Target, an ESAT-6-like protein from Clostridium: MDFSVDPCKLREAEALYKESIDTLEDARIAINNSLKELREESWEGKTKDRFFDVVYLDWDKGLGEHIKKIEFLRCILSKVADKMETIESQGEAFGDRL

Starting antibody Fv: VH: QVQLVQSGAEVKKPGSSVKVSCKASGGSTINLSISWVRQAPGQGLEWMGRINLSLNVVNYAQKFQGRVTITADKSTSTAYMELSSLRSEDTAVYYCARRDNDSPLLSGVLAYWGQGTLVTVSS VL: DIQMTQSPSSVSASVGDRVTITCRASQGITFYLAWYQQTPGKAPKLLIYAASSLQSGVPSRFSGSGSGTDFTLTISSLQPEDFATYYCQQNDRRPLTFGPGTKVDIK

Predicted complex (target, then binder):
């Protein structure tokens, strides 16, 4: 597979993934804060216990794992951008010596 | 034009608290985040924490966890930083700062700064 | 936390000189590095973001380079208004951290 990749566009894409990760982490915290208040209310019963002990906990774990996958993709983009810039710099230096 | 206007200088005694305000105007309020940075006399810059005004989510530097409280009033685009149990080492200029929203490359970059608020802690 | 160091801590230079300031991060931060200028009694002013991108309104004599852990701010021809302290700052991860600063004195 052969395509032209602009390192500047890769840096912008990586930065977008990083900003998305930060936004998702803020949203996760915001949801946890709102649900903390609901959990402290005096309503009781199996519905409350199931929601907080099973449903919400599974959702929160799942979101955390998705954030980790996005972090991994960001790391890959960062390494690709670094390699493209290094190749470009080395090509210029080698050409100058010839 | 983006402006961050802070409350005025304060003189405080050890053990008391101070609350500094920062009003943001003239820029996009979508994903508005305000950071707090302090600078002791003759010293460098130290990031204290930030608040996402849209989501009301706060992050603190570990050094300040437990003593600093950052809050906001979204309707007035104003952030507040309160530092408790003041010591003489807390004498510093306190800045609020925010990003420019034009590019994801500016996330975490402090493009706009308030004028600073001198807090003096003395007996 | 990522520690930032700067070198030199201060420099004296003449108008027209080329000034180079270096910044090192304790861990890789790719290109998430900003440079600020601070004149006495004033708030910091953003010069460079993303290691090498010039902020709007900043004179072209300022330039930034580097990636990973080693970064450089260059002033190609020092002007009298460039008397200030210069700080690097990483924005790769929280907490945001600043270098200790480099003071540029003009003779």
């Amino acid at each position: 597979m052969d395509f032209s990749v602009d390192p500047c566009k890769l840096r912008e894409a990586e930065a977008l993934y990083k900003e998305s990760i930060d936004t998702l982490e803020d949203a996760r915290i915001a949801i946890n804060n709102s649900l903390k208040e609901l959990r402290e209310e005096s309503w009781e019963g199996k519905t409350k216990d199931r929601f907080f002990d099973v449903v919400y906990l599974d959702w929160d774990k799942g979101l955390g794992e998705h954030i980790k996958k996005i972090e991994f993709l960001r790391c890959i983009l960062s390494k690709v951008a670094d390699k493209m810039e290094t190749i470009e710099s080395q090509g210029e230096a080698f050409g100058d010596r010839l | 034009q983006v402006q961050l206007v802070q409350s005025g200088a304060e003189v405080k005694k050890p053990g008391s608290s101070v609350k500094v305000s920062c009003k943001a105007s003239g820029g996009s309020t979508i994903n508005l985040s305000i950071s707090w940075v302090r600078q002791a006399p003759g010293q460098g810059l130290e990031w204290m924490g930030r608040i996402n005004l849209s989501l009301n989510v706060v992050n603190y530097a570990q050094k300040f966890q437990g003593r600093v409280t950052i809050t906001a009033d979204k309707s007035t685009s104003t952030a507040y930083m309160e530092l408790s149990s003041l010591r003489s080492e807390d004498t510093a200029v306190y800045y609020c700062a925010r990003r420019d929203n034009d590019s994801p490359l500016l996330s975490g970059v402090l493009a706009y700064w308030g004028q600073g608020t001198l807090v003096t802690v003395s007996s | 936390d990522i520690q930032m160091t700067q070198s030199p801590s201060s420099v004296s230079a003449s108008v027209g000189d080329r000034v180079t300031i270096t910044c090192r991060a304790s861990q890789g931060i790719t290109f998430y590095l900003a440079w600020y200028q601070q004149t006495p009694g004033k708030a910091p002013k953003l010069l460079i973001y993303a290691a090498s991108s010039l902020q709007s309104g900043v004179p072209s004599r300022f330039s930034g380079s580097g990636s990973g852990t080693d970064f450089t701010l260059t002033i190609s021809s020092l002007q009298p208004e460039d008397f200030a302290t210069y700080y690097c700052q990483q924005n790769d991860r929280r907490p945001l951290t600043f270098g200790p600063g480099t003071k540029v004195d003009i003779k």

The site was a helical surface lined with acidic residues (E12, E14, E19, D22, D26), interrupted by basic R11, K18 and R74 and small nonpolar patches at A15, L16, I29 and A30. Here H: and L: mark the antibody's heavy and light chains, each numbered sequentially, and unprefixed residues belong to the target. All structures and binding outcomes were computed, not measured.

Initially, H:R50 and L:R94 formed salt bridges with D26, H:R99 with E19, and L:D92 with R74. CDR-H2 lay over D26, CDR-H3 over A15, and CDR-L1 over E14. Each design was built from and compared with the incumbent, the best design so far.

The H:V57→F, L:F31→Y design was predicted to perform worse than the incumbent. The new tyrosine hydrogen-bonded to E14, but the phenylalanine touched A27 instead of I29, and neighboring H:N52 and H:L55 lost their hold on D26. Disturbance of CDR-H2 may have outweighed the gain.

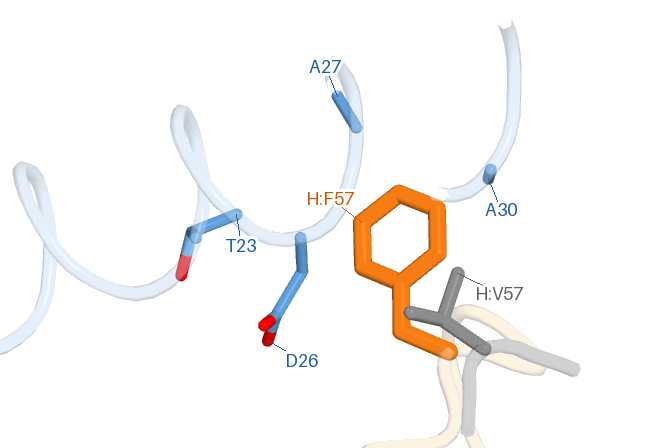
H:V57→F near D26, A27 and A30, with the old binder laid onto the new pose, the old side chain gray, the new one orange and target residues blue. These views use one predicted model apiece and draw its polar contacts as dashes; the text counts only contacts that most of the models share.

With H:S107→P and L:Y32→F, the antibody was expected to bind more loosely. The tyrosine had hydrogen-bonded to E14 through a hydroxyl that phenylalanine lacks, while the serine had only grazed the target. The complex could not be modelled reliably, leaving the cause open.

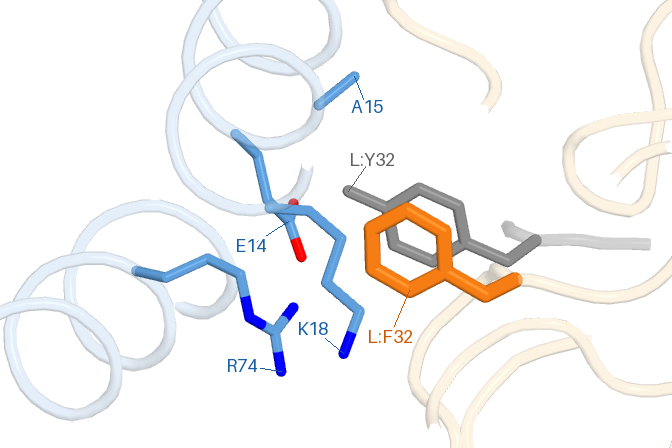
L:Y32→F with E14, A15, K18 and R74.

For H:P104→Y, H:L105→I and L:A50→T, the modelled interface bound worse. The tyrosine met E12 in place of the proline's A15 and L16, and neither the isoleucine nor the threonine kept steady contact. H:L106 moved against A15 and K18, suggesting that CDR-H3 had rearranged to accommodate the new shapes.

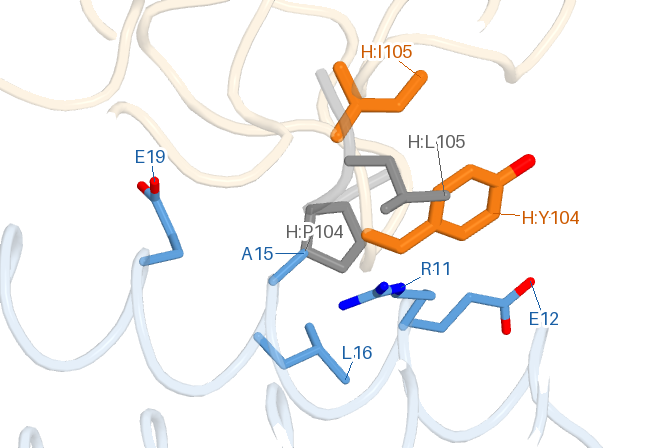
H:P104→Y and H:L105→I with E12, A15, L16 and E19.

The combination of H:L55→W, H:S107→T and L:R94→I performed far worse in the predictions. No dependable pose emerged, but isoleucine could not have replaced the arginine's salt bridge to D26, and tryptophan added bulk where the leucine had rested on that same residue.

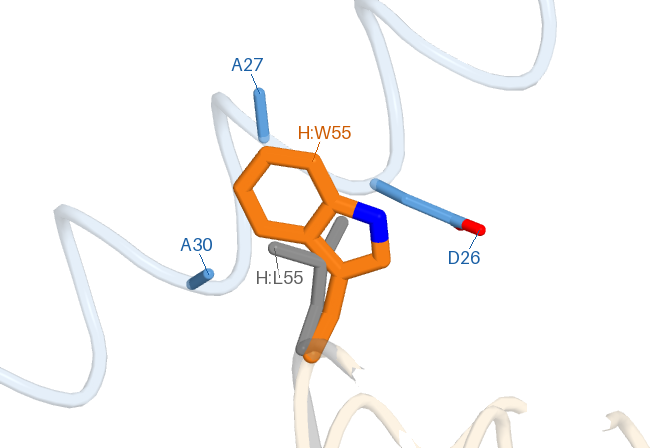
H:L55→W with D26, A27 and A30.

Pairing H:P104→A with L:R94→Y also gave far weaker predicted binding, with no trustworthy structure. Alanine offered less surface than proline for covering A15 and L16, and tyrosine again removed a positive charge beside D26, a plausible common cause with the previous design.

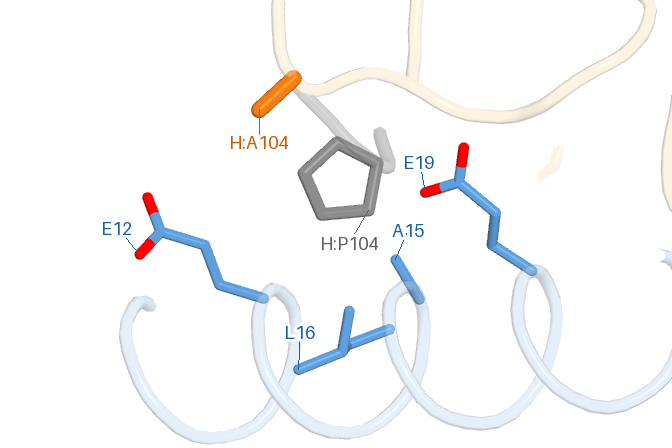
H:P104→A with A15, L16 and E19, the variant laid onto the earlier design's pose.

After H:P104→D and L:D92→Q, predicted binding loosened. Glutamine gave up the charge that had paired with R74, while aspartate put a negative charge near E12 and E19. Repulsion was a reasonable suspect, although the pose was too uncertain to show it.

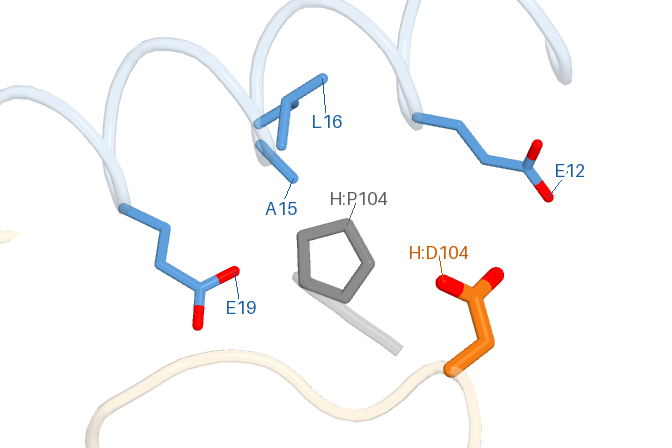
H:P104→D with E12, A15, L16 and E19, the variant laid onto the earlier design's pose.

For H:L105→I with L:Y32→D, the computed interface was far worse. The leucine had lain against E12 and A15, and the tyrosine across E14, A15 and K18. No reliable pose was found, but exchanging that broad ring for an acid beside E14 probably cost both packing and charge compatibility.

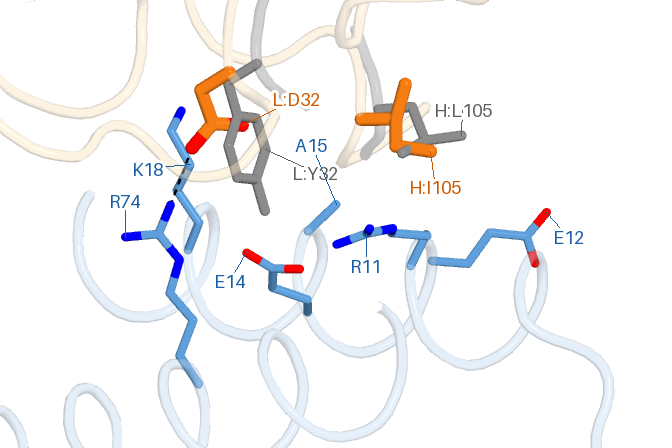
L:Y32→D and H:L105→I with E12, E14, A15 and K18.

The H:R99→H, L:T30→E, L:R94→S design was predicted to fall far below the incumbent, and its placement was unresolved. It removed the arginines paired with E19 and D26 and put a glutamate where threonine had brushed E14. Each change plausibly made the antibody a poorer match for an acidic surface.

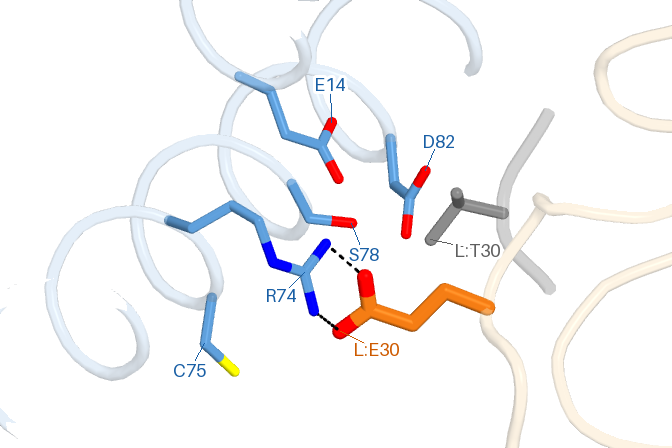
L:T30→E with E14, R74, S78 and D82.

H:S107→P, L:T30→S and L:F31→Q together performed on par with the incumbent in the predictions and were not kept. The proline settled against E19 and D22, and salt bridges appeared from L:D92 to K18 and L:R94 to D22. However, the serine stayed peripheral, the glutamine only skimmed R11 and E14 where phenylalanine had packed, and H:P104 left A15 and L16. Gains and losses seemed to cancel.

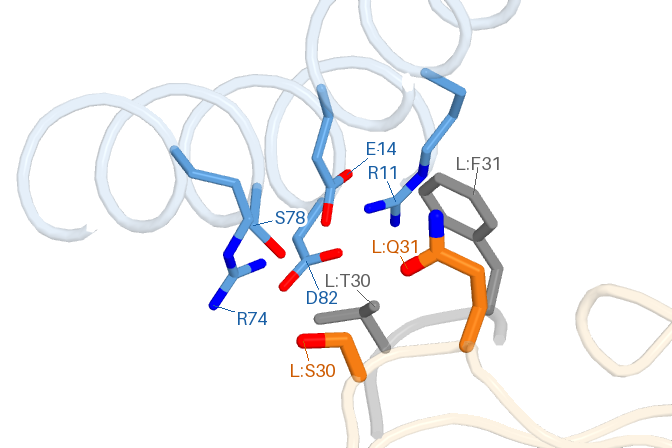
L:F31→Q and L:T30→S with R11, E14, R74 and S78.

With H:R50→K, H:L55→Y and H:R99→N, the antibody was expected to bind less tightly. Lysine preserved the charge near D26, tyrosine enlarged the side chain resting there, and asparagine removed the charge facing E19. Without a credible pose, their effects could not be separated.

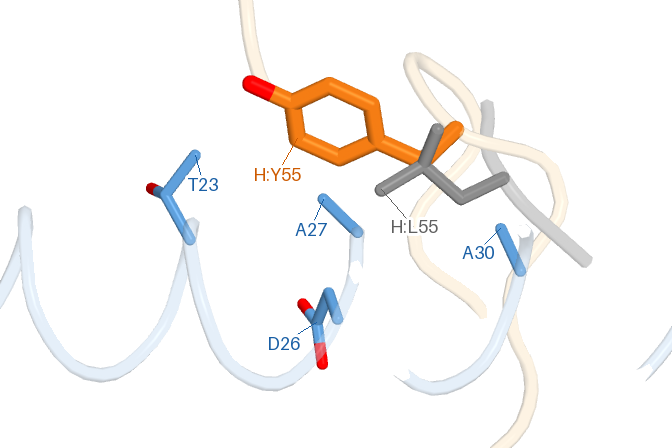
H:L55→Y with T23, D26, A27 and A30.

For H:R50→H with H:V57→W, modelled binding was about the same, so the incumbent stayed. Histidine replaced the D26 salt bridge with a hydrogen bond, and tryptophan covered D26, A27 and A30 but not I29. H:N52 and H:L55 let go of D26 while H:N59 bonded to it, suggesting some freedom in how this aspartate could be held.

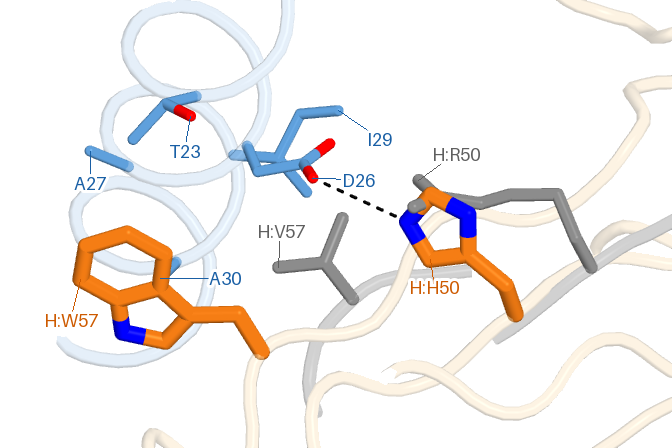
H:V57→W and H:R50→H with D26, A27, I29 and A30.

The L:T30→S, L:D92→Y design was predicted to perform better and became the incumbent. The serine still made only glancing contact. The tyrosine gave up the aspartate's salt bridge but both stacked against and hydrogen-bonded to R74, while its backbone bonded to K18. L:R93 gained a salt bridge to E71, though it also approached the like-charged R74. An aromatic ring can cover arginine's flat face, which may explain the improvement, but neither mutation was tested alone.

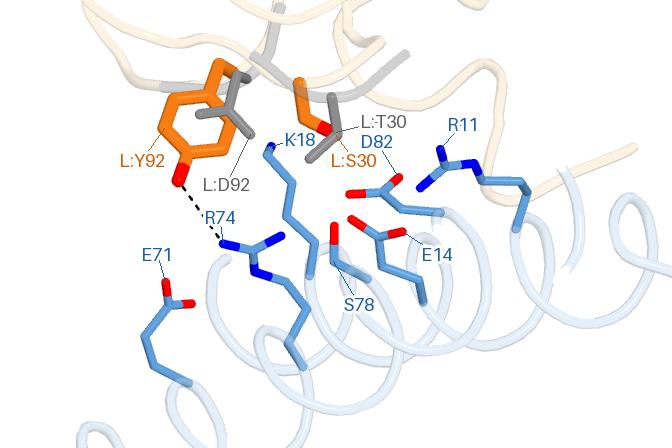
L:D92→Y and L:T30→S with E14, K18, E71, R74 and S78.

Adding H:L55→H, H:R99→K and L:F31→D made predicted binding far weaker and left no convincing pose. Histidine altered the contact with D26, lysine offered E19 fewer hydrogen-bond donors than arginine, and aspartate placed an acid beside E14. Keeping the charge at H:99 was not enough to sustain this combination.

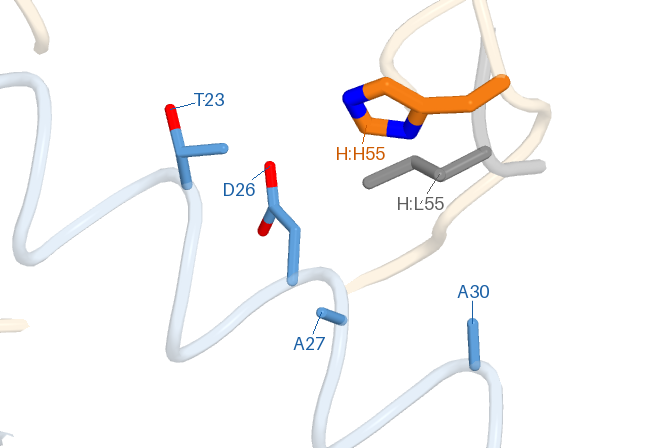
H:L55→H with T23, D26, A27 and A30.

For H:S107→N, L:F31→Q and L:Y32→F, the modelled interface bound better, and all were carried forward. The asparagine hydrogen-bonded to D22, where the serine had simply rested on E19. The phenylalanine lost the tyrosine's bond to E14 but lay across E14, A15 and K18. The glutamine, replacing a purely packing contact, bonded to E14 and the R11 backbone, and L:S30 now bonded to E14 and S78. Both light-chain mutations had appeared separately in discarded designs. Here they seemed complementary, with polar neighbors taking over the missing hydroxyl's job.

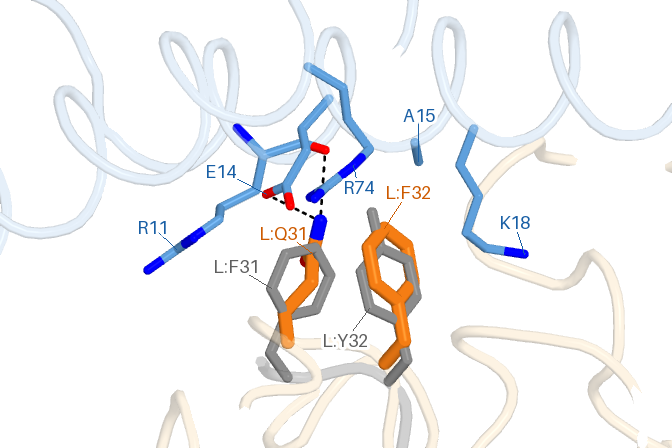
L:Y32→F and L:F31→Q with R11, E14, A15 and K18.

The H:L55→F, H:N107→P design was computed to be level with the incumbent and was set aside. Phenylalanine extended the leucine's contact with D26 and A30 to T23 and A27, but proline could not keep the hydrogen bond to D22. Extra packing may have offset the lost polar contact.

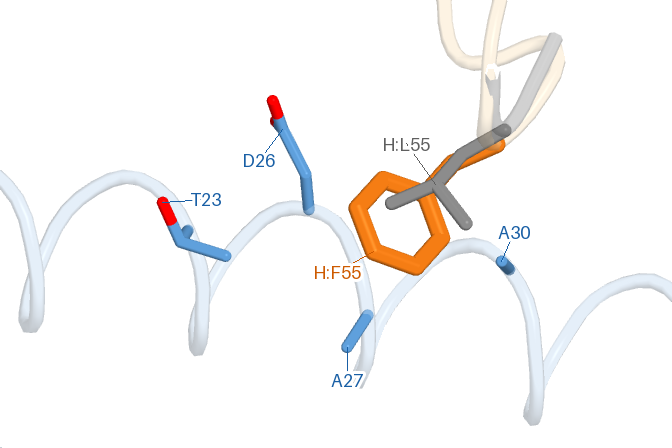
H:L55→F with T23, D26, A27 and A30.

With H:P104→S and L:S53→N, the antibody was predicted to bind more tightly, making this the incumbent. Serine kept the proline's contacts with A15, L16 and E19 and added a hydrogen bond to E19. L:53 had no lasting target contact before or after, so H:S104 was the likelier contributor. Unlike the tyrosine, alanine and aspartate tried there, it combined small size with a neutral hydrogen-bond donor.

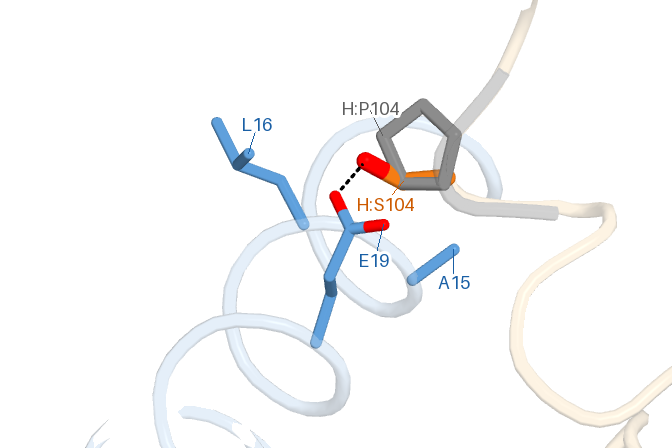
H:P104→S with A15, L16 and E19.

For L:S30→N with L:F32→N, the computed interface was far worse. L:N30 kept the serine's bonds to E14 and S78, and L:N32 gained one to E14, but the ring's packing on E14, A15 and K18 vanished. L:Q31 also lost its bonds to E14 and the R11 backbone. As with aspartate at L:32, a small polar group appeared to be a poor substitute for the ring.

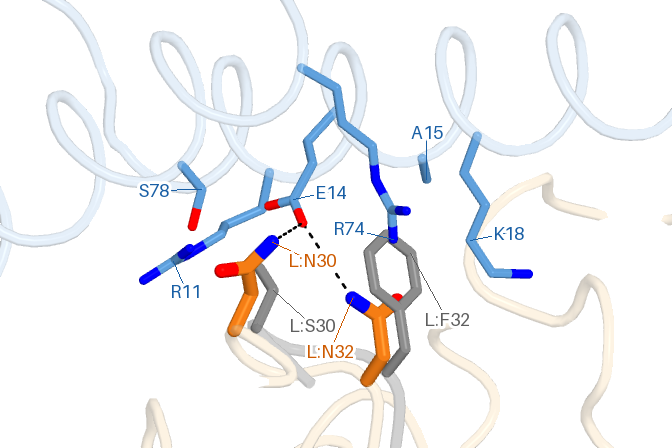
L:S30→N and L:F32→N with R11, E14, A15, K18 and S78.

The L:S30→L, L:N91→Y design performed far worse than the incumbent in the predictions. Tyrosine engaged K18 more fully than asparagine had, but leucine merely leaned on S78, forfeiting the serine's hydrogen bonds to E14 and S78. L:Q31 lost its bond to the R11 backbone too, suggesting that the polar network of CDR-L1 mattered more than the added packing.

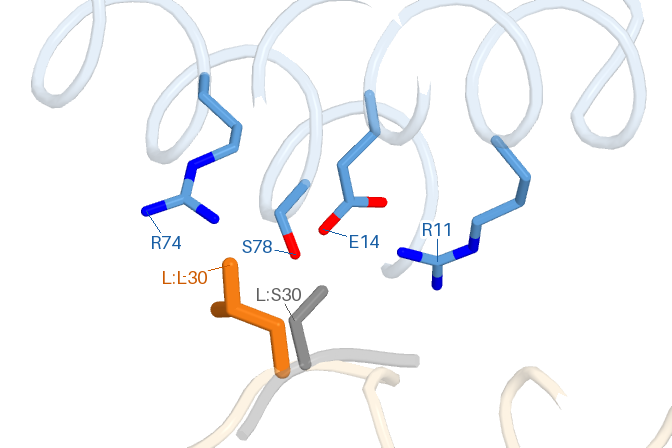
L:S30→L with R11, E14, R74 and S78.

The best design overall carried H:P104→S, H:S107→N, L:T30→S, L:F31→Q, L:Y32→F, L:S53→N and L:D92→Y. It was predicted to bind far better than the starting antibody, with moderate confidence in the modelled interface, which also included a framework hydrogen bond from L:S67 to D82.

Its sequence: VH: QVQLVQSGAEVKKPGSSVKVSCKASGGSTINLSISWVRQAPGQGLEWMGRINLSLNVVNYAQKFQGRVTITADKSTSTAYMELSSLRSEDTAVYYCARRDNDSSLLNGVLAYWGQGTLVTVSS VL: DIQMTQSPSSVSASVGDRVTITCRASQGISQFLAWYQQTPGKAPKLLIYAASNLQSGVPSRFSGSGSGTDFTLTISSLQPEDFATYYCQQNYRRPLTFGPGTKVDIK

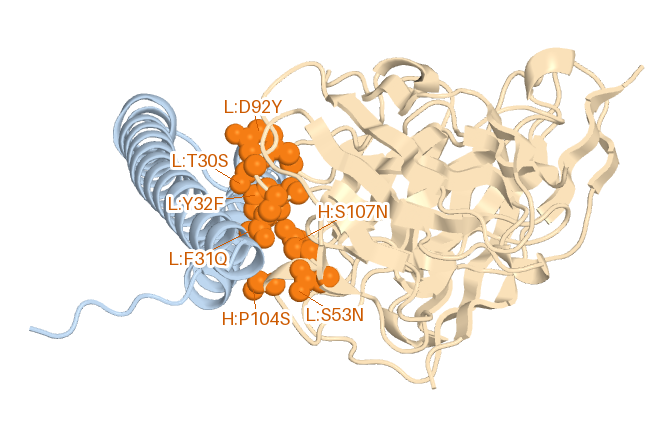
The whole final complex, with the target pale blue, the antibody pale orange and side chains that differ from the start as orange spheres.

Against this target, the predictions favored arginines at H:R99 and L:R94, facing E19 and D26. Every design that replaced either fared worse, though always alongside other mutations. They also favored small or slender neutral hydrogen-bonding side chains along the acidic surface: H:S104 at E19, H:N107 at D22, and L:S30 and L:Q31 around E14. Aromatic rings suited L:32, over A15 and K18, and L:92, against R74. H:L105 remained the preferred cover for E12 and A15, while H:R50, H:N52, H:L55 and H:V57 held the D26 region, where larger rings at best broke even. The changes to avoid, by these predictions, were new acids near E14 or E19, bulk at H:104, a greasy side chain at L:30, and loss of the ring at L:32.